Nanobody variants against a DUF4287 domain-containing protein

The target was a DUF4287 domain-containing protein from Alphaproteobacteria.

Target sequence: MPLDLNYLPGIEKKTGKTTKDFVALAVAKGLGDPTIKPGVRIAWLKQDFGLGHGHAMFMAHAIRDALLEGN

Starting nanobody, numbered sequentially like the target: QVQLVESGGGLVQAEGSLRLSCLVSGDLFHVFSTGWYRQAPGKQREFVARINILGKIDYADSVRGRFTISKDNSKKTLYLQMGSLQPEDTAVYYCRLSLLITYWGQGTQVTVSS

Structure prediction before any mutation:
């Protein structure tokens, strides 16, 4: 099994938010440019939503993937 | 853990219609970008239609106006309604789910005779 999505249920339970929701929040925060380095979104997710580092890394990449759409 | 099963393919005459379905296992169907791709013999797999994670729908130019993608989260099923089928639509059609990781179905054959 490559990277699986086992973080998503935990993130959703903890925050009440899906990746779609975090994308909207990232855009509203000024973090919607897909060229923003991942560390910026990681720090924001940890600080504002209390995510652990693994969850924050996963979600930061998921947000960027969604913003790039076209894969 | 995620499994995708396509159905609805078959042999159809030109100008005919087919509806493809992709049934997805598990409780995470709603989180994915969803789409259909196709591959004719000897060609690269090509994009057909997508509903992205934000709900935006895109079509390849070759199918715009003839094909309609939709999904039903409660049934965990992605659909492709194909109308005005032409022989060049002949291909194996694959459903695709993506969020960081890409999942592909096994494919369903669509053959359009003239």
């Amino acid at each position: 099994m490559p990277l699986d999505l086992n973080y998503l249920p935990g993130i959703e339970k903890k925050t009440g938010k899906t990746t779609k929701d975090f994308v909207a929040l990232a855009v509203a925060k000024g973090l919607g440019d897909p060229t923003i380095k991942p560390g910026v979104r990681i720090a924001w997710l940890k600080q504002d939503f209390g995510l652990g580092h693994g969850h924050a890394m996963f979600m930061a990449h998921a947000i960027r993937d969604a913003l790039l759409e076209g894969n | 853990q995620v499994q995708l099963v396509e159905s609805g393919g078959g042999l159809v005459q030109a100008e005919g219609s087919l509806r493809l379905s992709c049934l997805v296992s598990g409780d995470l169907f709603h989180v994915f970008s969803t789409g259909w791709y196709r591959q004719a013999p000897g060609k690269q797999r090509e994009f057909v239609a997508r509903i992205n994670i934000l709900g935006k729908i895109d079509y390849a130019d070759s199918v715009r106006g003839r094909f309609t993608i939709s999904k039903d989260n409660s049934k965990k099923t992605l659909y492709l309604q194909m109308g005005s089928l032409q022989p060049e639509d002949t291909a194996v059609y694959y459903c695709r789910l993506s969020l960081l990781i890409t999942y592909w179905g096994q494919g369903t054959q669509v053959t359009v005779s003239s």

All structures and binding outcomes here were predicted by computer, and none was measured.

The first variant carried Leu100→Arg, in CDR3, and the predicted verdict was a loss. Leu100 had rested against target Phe58, His61, Ala62 and Asp65, with a backbone hydrogen bond to Asp65. The variant could not be placed reliably, perhaps because a charged side chain suited this partly nonpolar patch poorly. The starting design remained the parent.

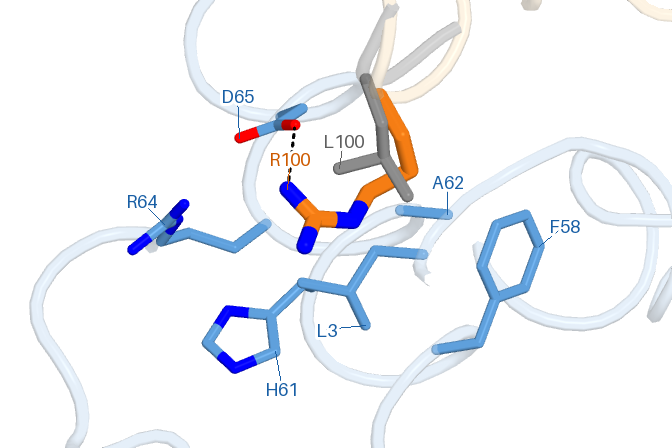
Leu100→Arg near target Phe58, His61, Ala62 and Asp65, with the old side chain gray, the new one orange and target residues blue. The close-ups each come from a single predicted structure, whose polar contacts are dashed; the discussion ignores those that don't recur across predictions.

With Leu99→Met, also in CDR3, predicted binding was on par with the parent's. The longer methionine traded target Ala62 for Leu5, Leu8 and Thr19, while binder Leu100 lost its backbone hydrogen bond. These changes may have cancelled out, and Leu99 stayed.

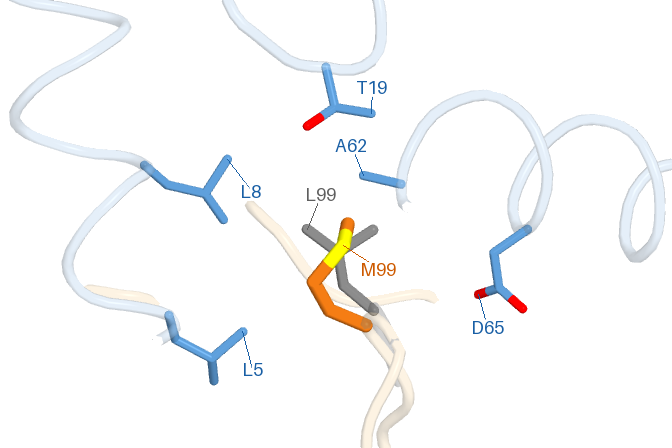
Leu99→Met with target Leu5, Leu8, Thr19 and Ala62.

The Ser98→Arg form, another CDR3 change, was predicted to grip the target more tightly. Serine had made no lasting contact, whereas the long, positive arginine formed a salt bridge with target Asp65. Binder Arg96 also paired with target Glu69, though binder Asn52 lost touch with it. Matching these acidic residues probably explained the gain, and this variant became the parent.

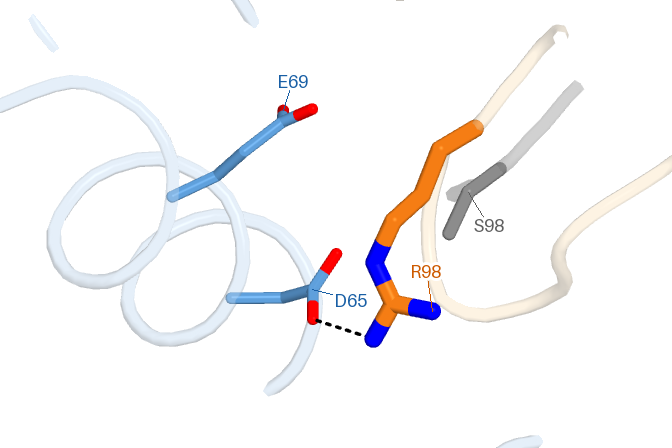
Ser98→Arg with target Asp65 and Glu69.

Against that parent, His30→Tyr/Val31→Leu/Ser33→Asn in CDR1 lost on predicted affinity. Tyr30 preserved a hydrogen bond to target Glu12, and Leu31 added target Thr18 to the Leu8 contact. Asn33 touched target Glu69 without serine's hydrogen bond, and binder Tyr103 left target Leu5. Despite a new salt bridge from binder Arg98 to Glu69, the set was dropped, with no single mutation clearly responsible.

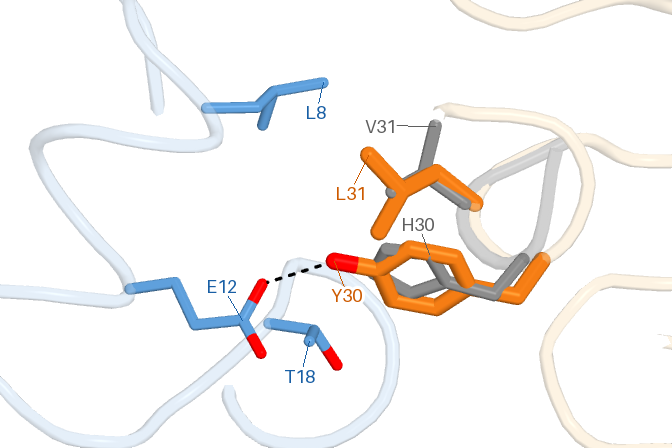
His30→Tyr and Val31→Leu with target Leu8, Glu12 and Thr18.

Leu28→Tyr/Arg50→Val/Leu99→Val, one mutation in each CDR, probably made a much worse binder, according to the prediction. The pose moved. Tyr28 still met target Pro9, Val50 lacked arginine's marginal contact with target Glu69, and Val99 exchanged target Leu5 and Ala62 for Leu8. Removing a positive charge near Glu69 may have contributed. The parent was unchanged.

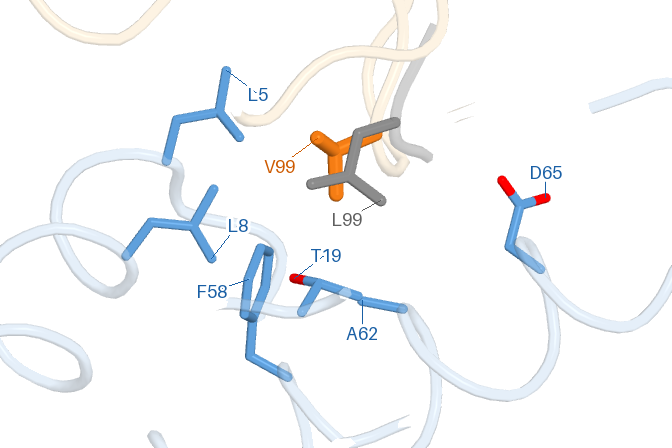
Leu99→Val with target Leu5, Leu8 and Ala62.

For Val31→Tyr, computed affinity rose. Valine had reached only target Leu8, while tyrosine also lay against Pro9 and Thr18 and hydrogen-bonded to Glu12. Binder Leu28 picked up target Leu5 as well. A large ring with a polar tip seemed well suited to this mixed surface, and Tyr31 joined Arg98 in the new parent.

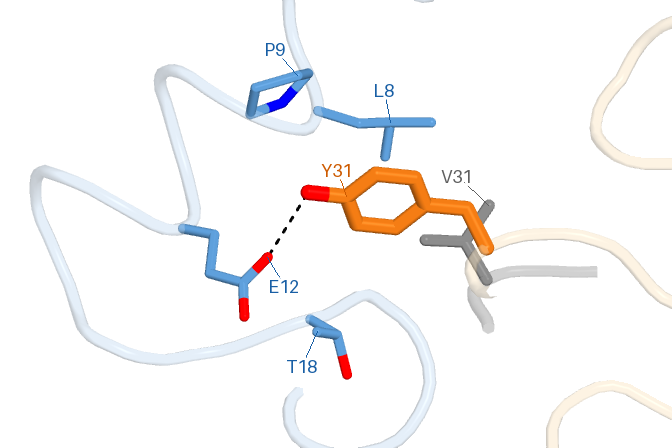
Val31→Tyr with target Leu8, Pro9, Glu12 and Thr18.

Leu100→Gln came next, and the predicted verdict was a large loss. Glutamine kept target His61 and Asp65, including the backbone hydrogen bond, and reached Leu3, but gave up Phe58 and Ala62. As with arginine, a polar group seemed a poor substitute for leucine's hydrophobic surface. Leu100 stayed.

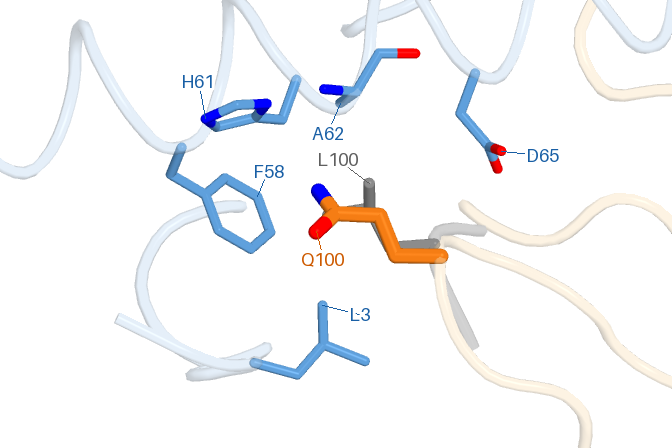
Leu100→Gln with target Leu3, Phe58, His61, Ala62 and Asp65.

With Asn52→Trp/Asp58→Lys/Leu100→Gln, modelled binding was far weaker than the parent's. In CDR2, Asn52 had only grazed target Gly70, whereas Trp52 covered Ala66, Glu69 and Gly70 and hydrogen-bonded to the Ala66 backbone. Binder Ile53 lost Ala66, and position 58 made no stable contact with either side chain. Gln100 again missed target Phe58. Since it had caused a large loss alone, the rejected set said little about the other two mutations.

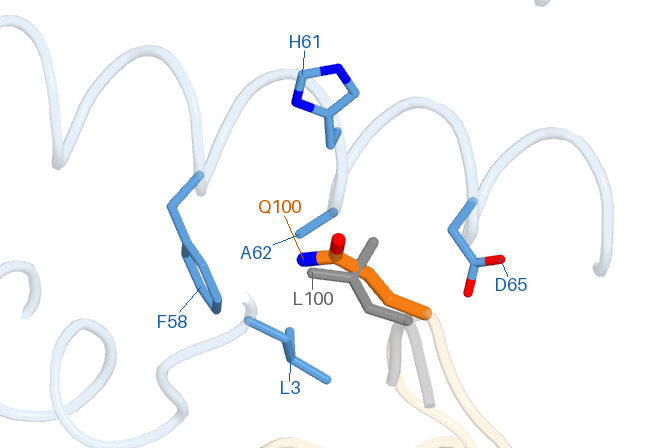
Leu100→Gln in the triple variant, with target Leu3, Phe58, His61, Ala62 and Asp65.

The Phe29→Asp form, in CDR1, was expected to hold the target less tightly. Phenylalanine had no regular partner, while aspartate formed a salt bridge with target Lys20, and the binder settled differently. Binder Phe32 gained target Thr19, Ala62 and Asp65, but binder Leu28 lost target Leu5 and Pro9, and binder Tyr31 lost target Leu8. The new contacts apparently did not repay that lost packing, and the parent stood.

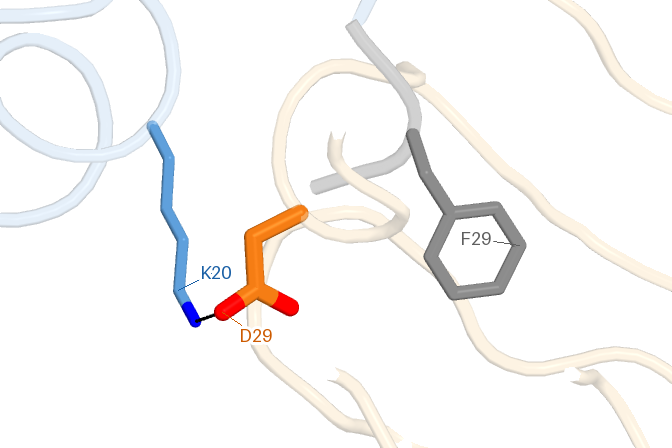
Phe29→Asp with target Lys20, the old binder laid onto the new pose.

Against the parent, Arg98→Gly lost heavily on predicted affinity. With no side chain, glycine gave up the salt bridge to target Asp65, and a restored contact between binder Asn52 and target Glu69 did not compensate. Glycine may also have loosened CDR3. Arg98 was kept.

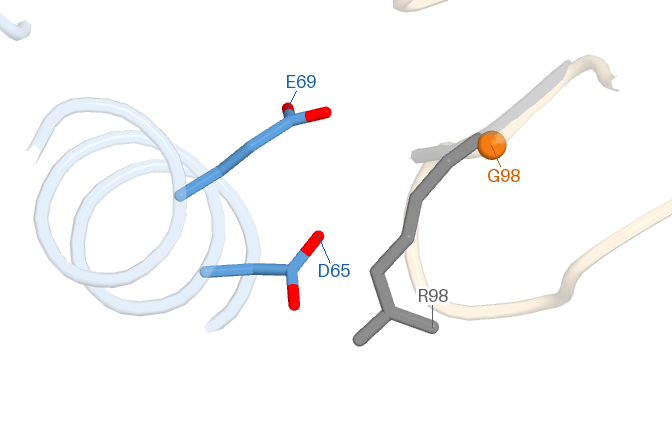
Arg98→Gly with target Asp65 and Glu69.

Tyr31→Met/Arg50→His/Ile53→Tyr was computed to be probably a far poorer binder and was discarded. It altered the tyrosine spanning target Leu8 and Glu12, the arginine against target Glu69, and the CDR2 isoleucine against target Thr19 and Ala66. No trustworthy pose emerged, so contacts could not show which change mattered.

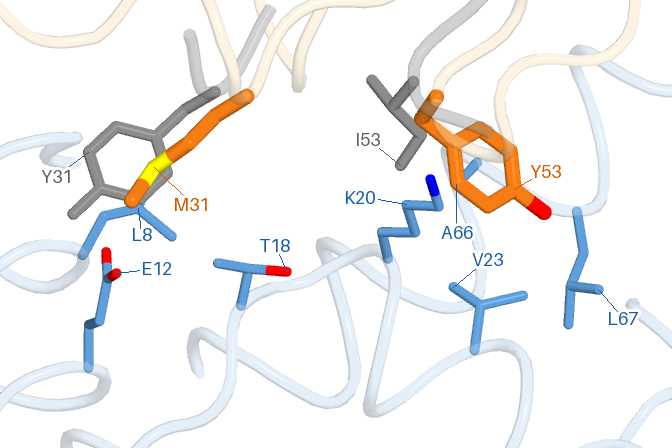
Tyr31→Met and Ile53→Tyr with target Leu8, Glu12, Thr18, Val23 and Ala66.

For Ser33→Asp/Arg98→Asn/Leu100→Val, predicted affinity fell sharply. Asp33 replaced a hydrogen bond to target Glu69 with a like charge beside it, and Asn98 offered hydrogen bonds to target Asp65 and Glu69 in place of the Asp65 salt bridge. Val100 kept most of leucine's contacts, including target Phe58. Making the binder more negative opposite an acidic patch was a plausible cause, though not isolated. None was retained.

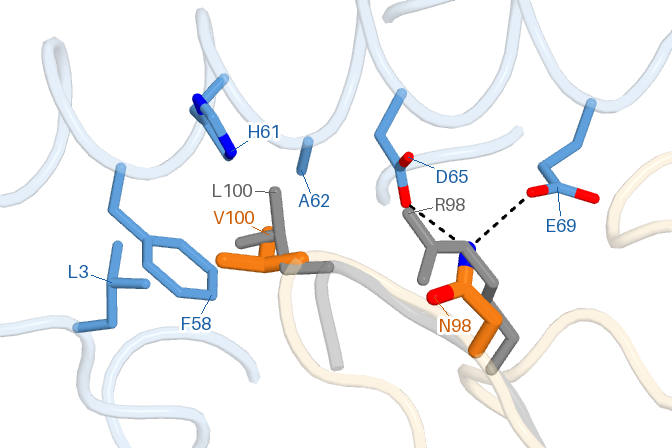
Arg98→Asn and Leu100→Val with target Phe58, Ala62, Asp65 and Glu69.

The predicted verdict on Tyr31→Asn/Leu54→Glu/Leu100→Tyr was a large loss. Asn31 only brushed target Glu12 and Thr18, and Glu54 in CDR2 scarcely reached target Lys20 and Val23, where leucine had packed. Tyr100 kept target Phe58 but traded Ala62 for Leu3. Two nonpolar contact surfaces had thinned together, so blame could not be divided, and the parent stayed.

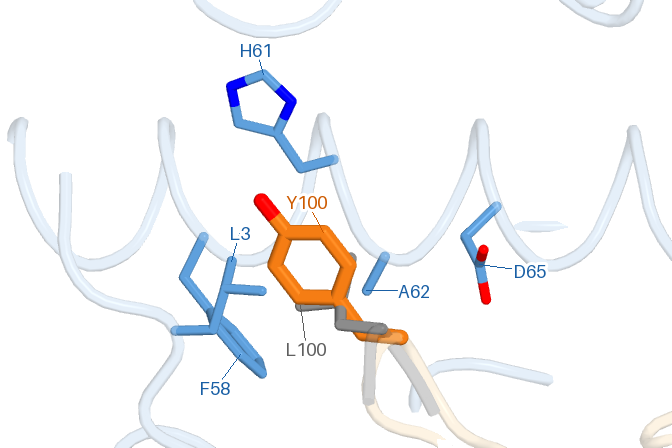
Leu100→Tyr with target Leu3, Phe58, His61, Ala62 and Asp65.

With Tyr31→Leu alone, computed binding was much weaker than the parent's. Leucine retained target Leu8 and Thr18 but lost Pro9 and the hydrogen bond to Glu12. Hydrophobic bulk alone seemed insufficient in this pose, without tyrosine's reach and hydroxyl. Tyr31 was kept.

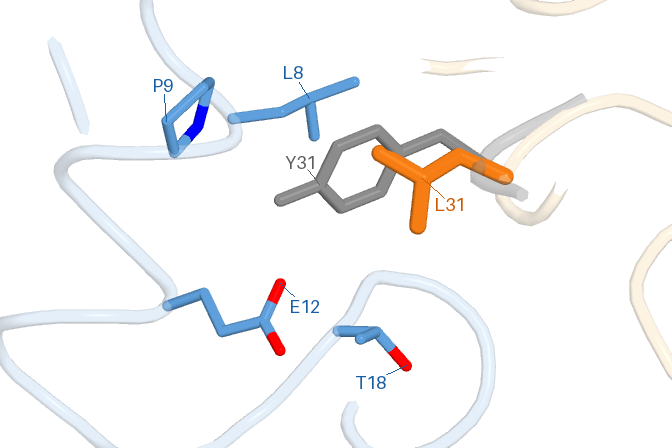
Tyr31→Leu with target Leu8, Pro9, Glu12 and Thr18.

The Tyr31→Leu/Arg98→Ile/Leu99→Pro form was predicted to grip far less tightly and was set aside. It had no dependable pose. It repeated the costly Leu31 change, removed the charge facing target Asp65, and replaced the leucine against target Leu8 and Ala62 with a proline that may have distorted CDR3.

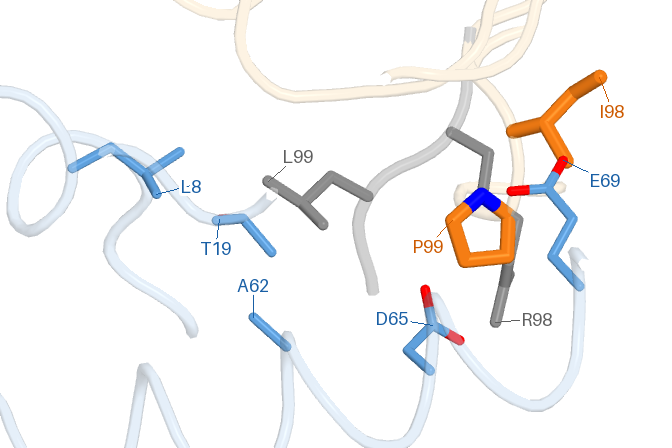
Arg98→Ile and Leu99→Pro with target Leu8, Ala62, Asp65 and Glu69, the variant laid onto the parent's pose.

Against the parent, Phe29→Asp/Asn52→Trp/Asp58→Lys won on predicted affinity. The pose shifted, with the same gains at binder Phe32 and losses at binder Leu28 and Tyr31 as for Asp29 alone, and Asp29 again paired with target Lys20. This time Trp52 lay across target Leu67, Glu69 and Gly70 and hydrogen-bonded to the Ala66 backbone, while Lys58 grazed target Asn71. Since Asp29 alone had lost, the CDR2 pair apparently tipped the balance. Contacts pointed to the broad tryptophan ring, but it was never separated from Lys58. All three were carried forward.

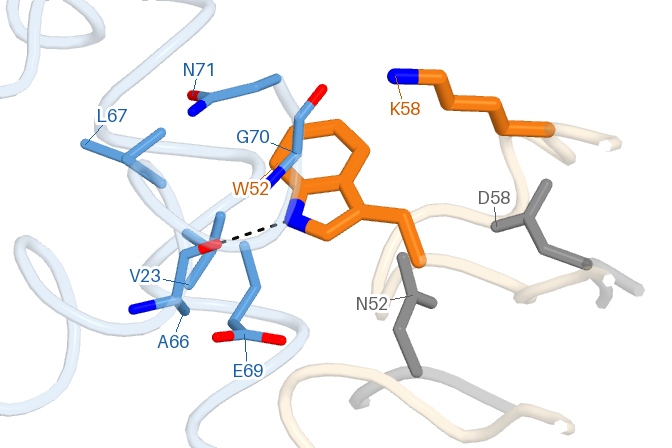
Asn52→Trp and Asp58→Lys with target Ala66, Leu67, Glu69, Gly70 and Asn71.

Asp29→Ser/Tyr31→Glu/Trp52→Asn was modelled as probably a much worse binder. Ser29 lost the salt bridge to target Lys20, and Asn52 touched only target Gly70. Tyr31 had no lasting contact in the new parent; Glu31 hydrogen-bonded to target Thr19 but brought a like charge near Glu12. Binder Phe32 left target Thr19, Ala62 and Asp65 for Leu5. Any of these could have contributed, and the parent was retained.

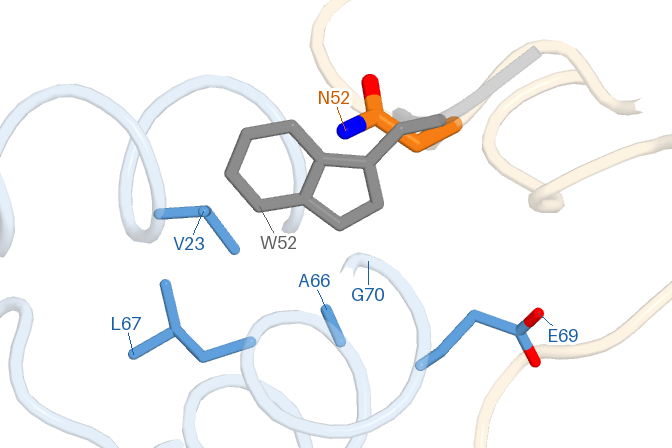
Trp52→Asn with target Ala66, Leu67, Glu69 and Gly70.

The best design overall was Phe29→Asp/Val31→Tyr/Asn52→Trp/Asp58→Lys/Ser98→Arg, with a confidently modelled interface and far stronger predicted binding than the start.

Final sequence: QVQLVESGGGLVQAEGSLRLSCLVSGDLDHYFSTGWYRQAPGKQREFVARIWILGKIKYADSVRGRFTISKDNSKKTLYLQMGSLQPEDTAVYYCRLRLLITYWGQGTQVTVSS

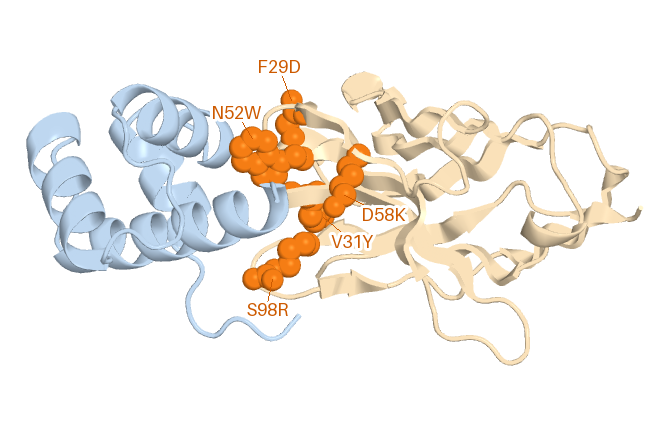
The final complex, with the target pale blue, the binder pale orange and side chains that differ from the start as orange spheres.

The predictions favored positive charge opposite target Asp65 and Glu69. Binder Arg98 paired with both in the final design, Arg96 with Glu69, and Ser33 and Arg50 added hydrogen bonds there. They also favored leucine at binder position 100, against target Leu3 and Phe58. Further nonpolar packing came from binder Phe32 on target Thr19, Ala62 and Ala66, binder Ile53 and Leu54 along the target helix from Thr19 to Ala24, and binder Ile101 on target Met1.

Other preferences depended on context. Tyrosine at binder position 31 was favored in the earlier pose, where it spanned target Leu8 and Glu12. Binder Asp29, facing target Lys20, was favored only together with Lys58 and the large Trp52 ring over target Leu67 to Gly70. The predictions argued against arginine or glutamine at position 100, removing Arg98, and shrinking Tyr31 in the earlier pose. Less certainly, since these came only in combinations, they disfavored acidic side chains beside target Glu12 or Glu69.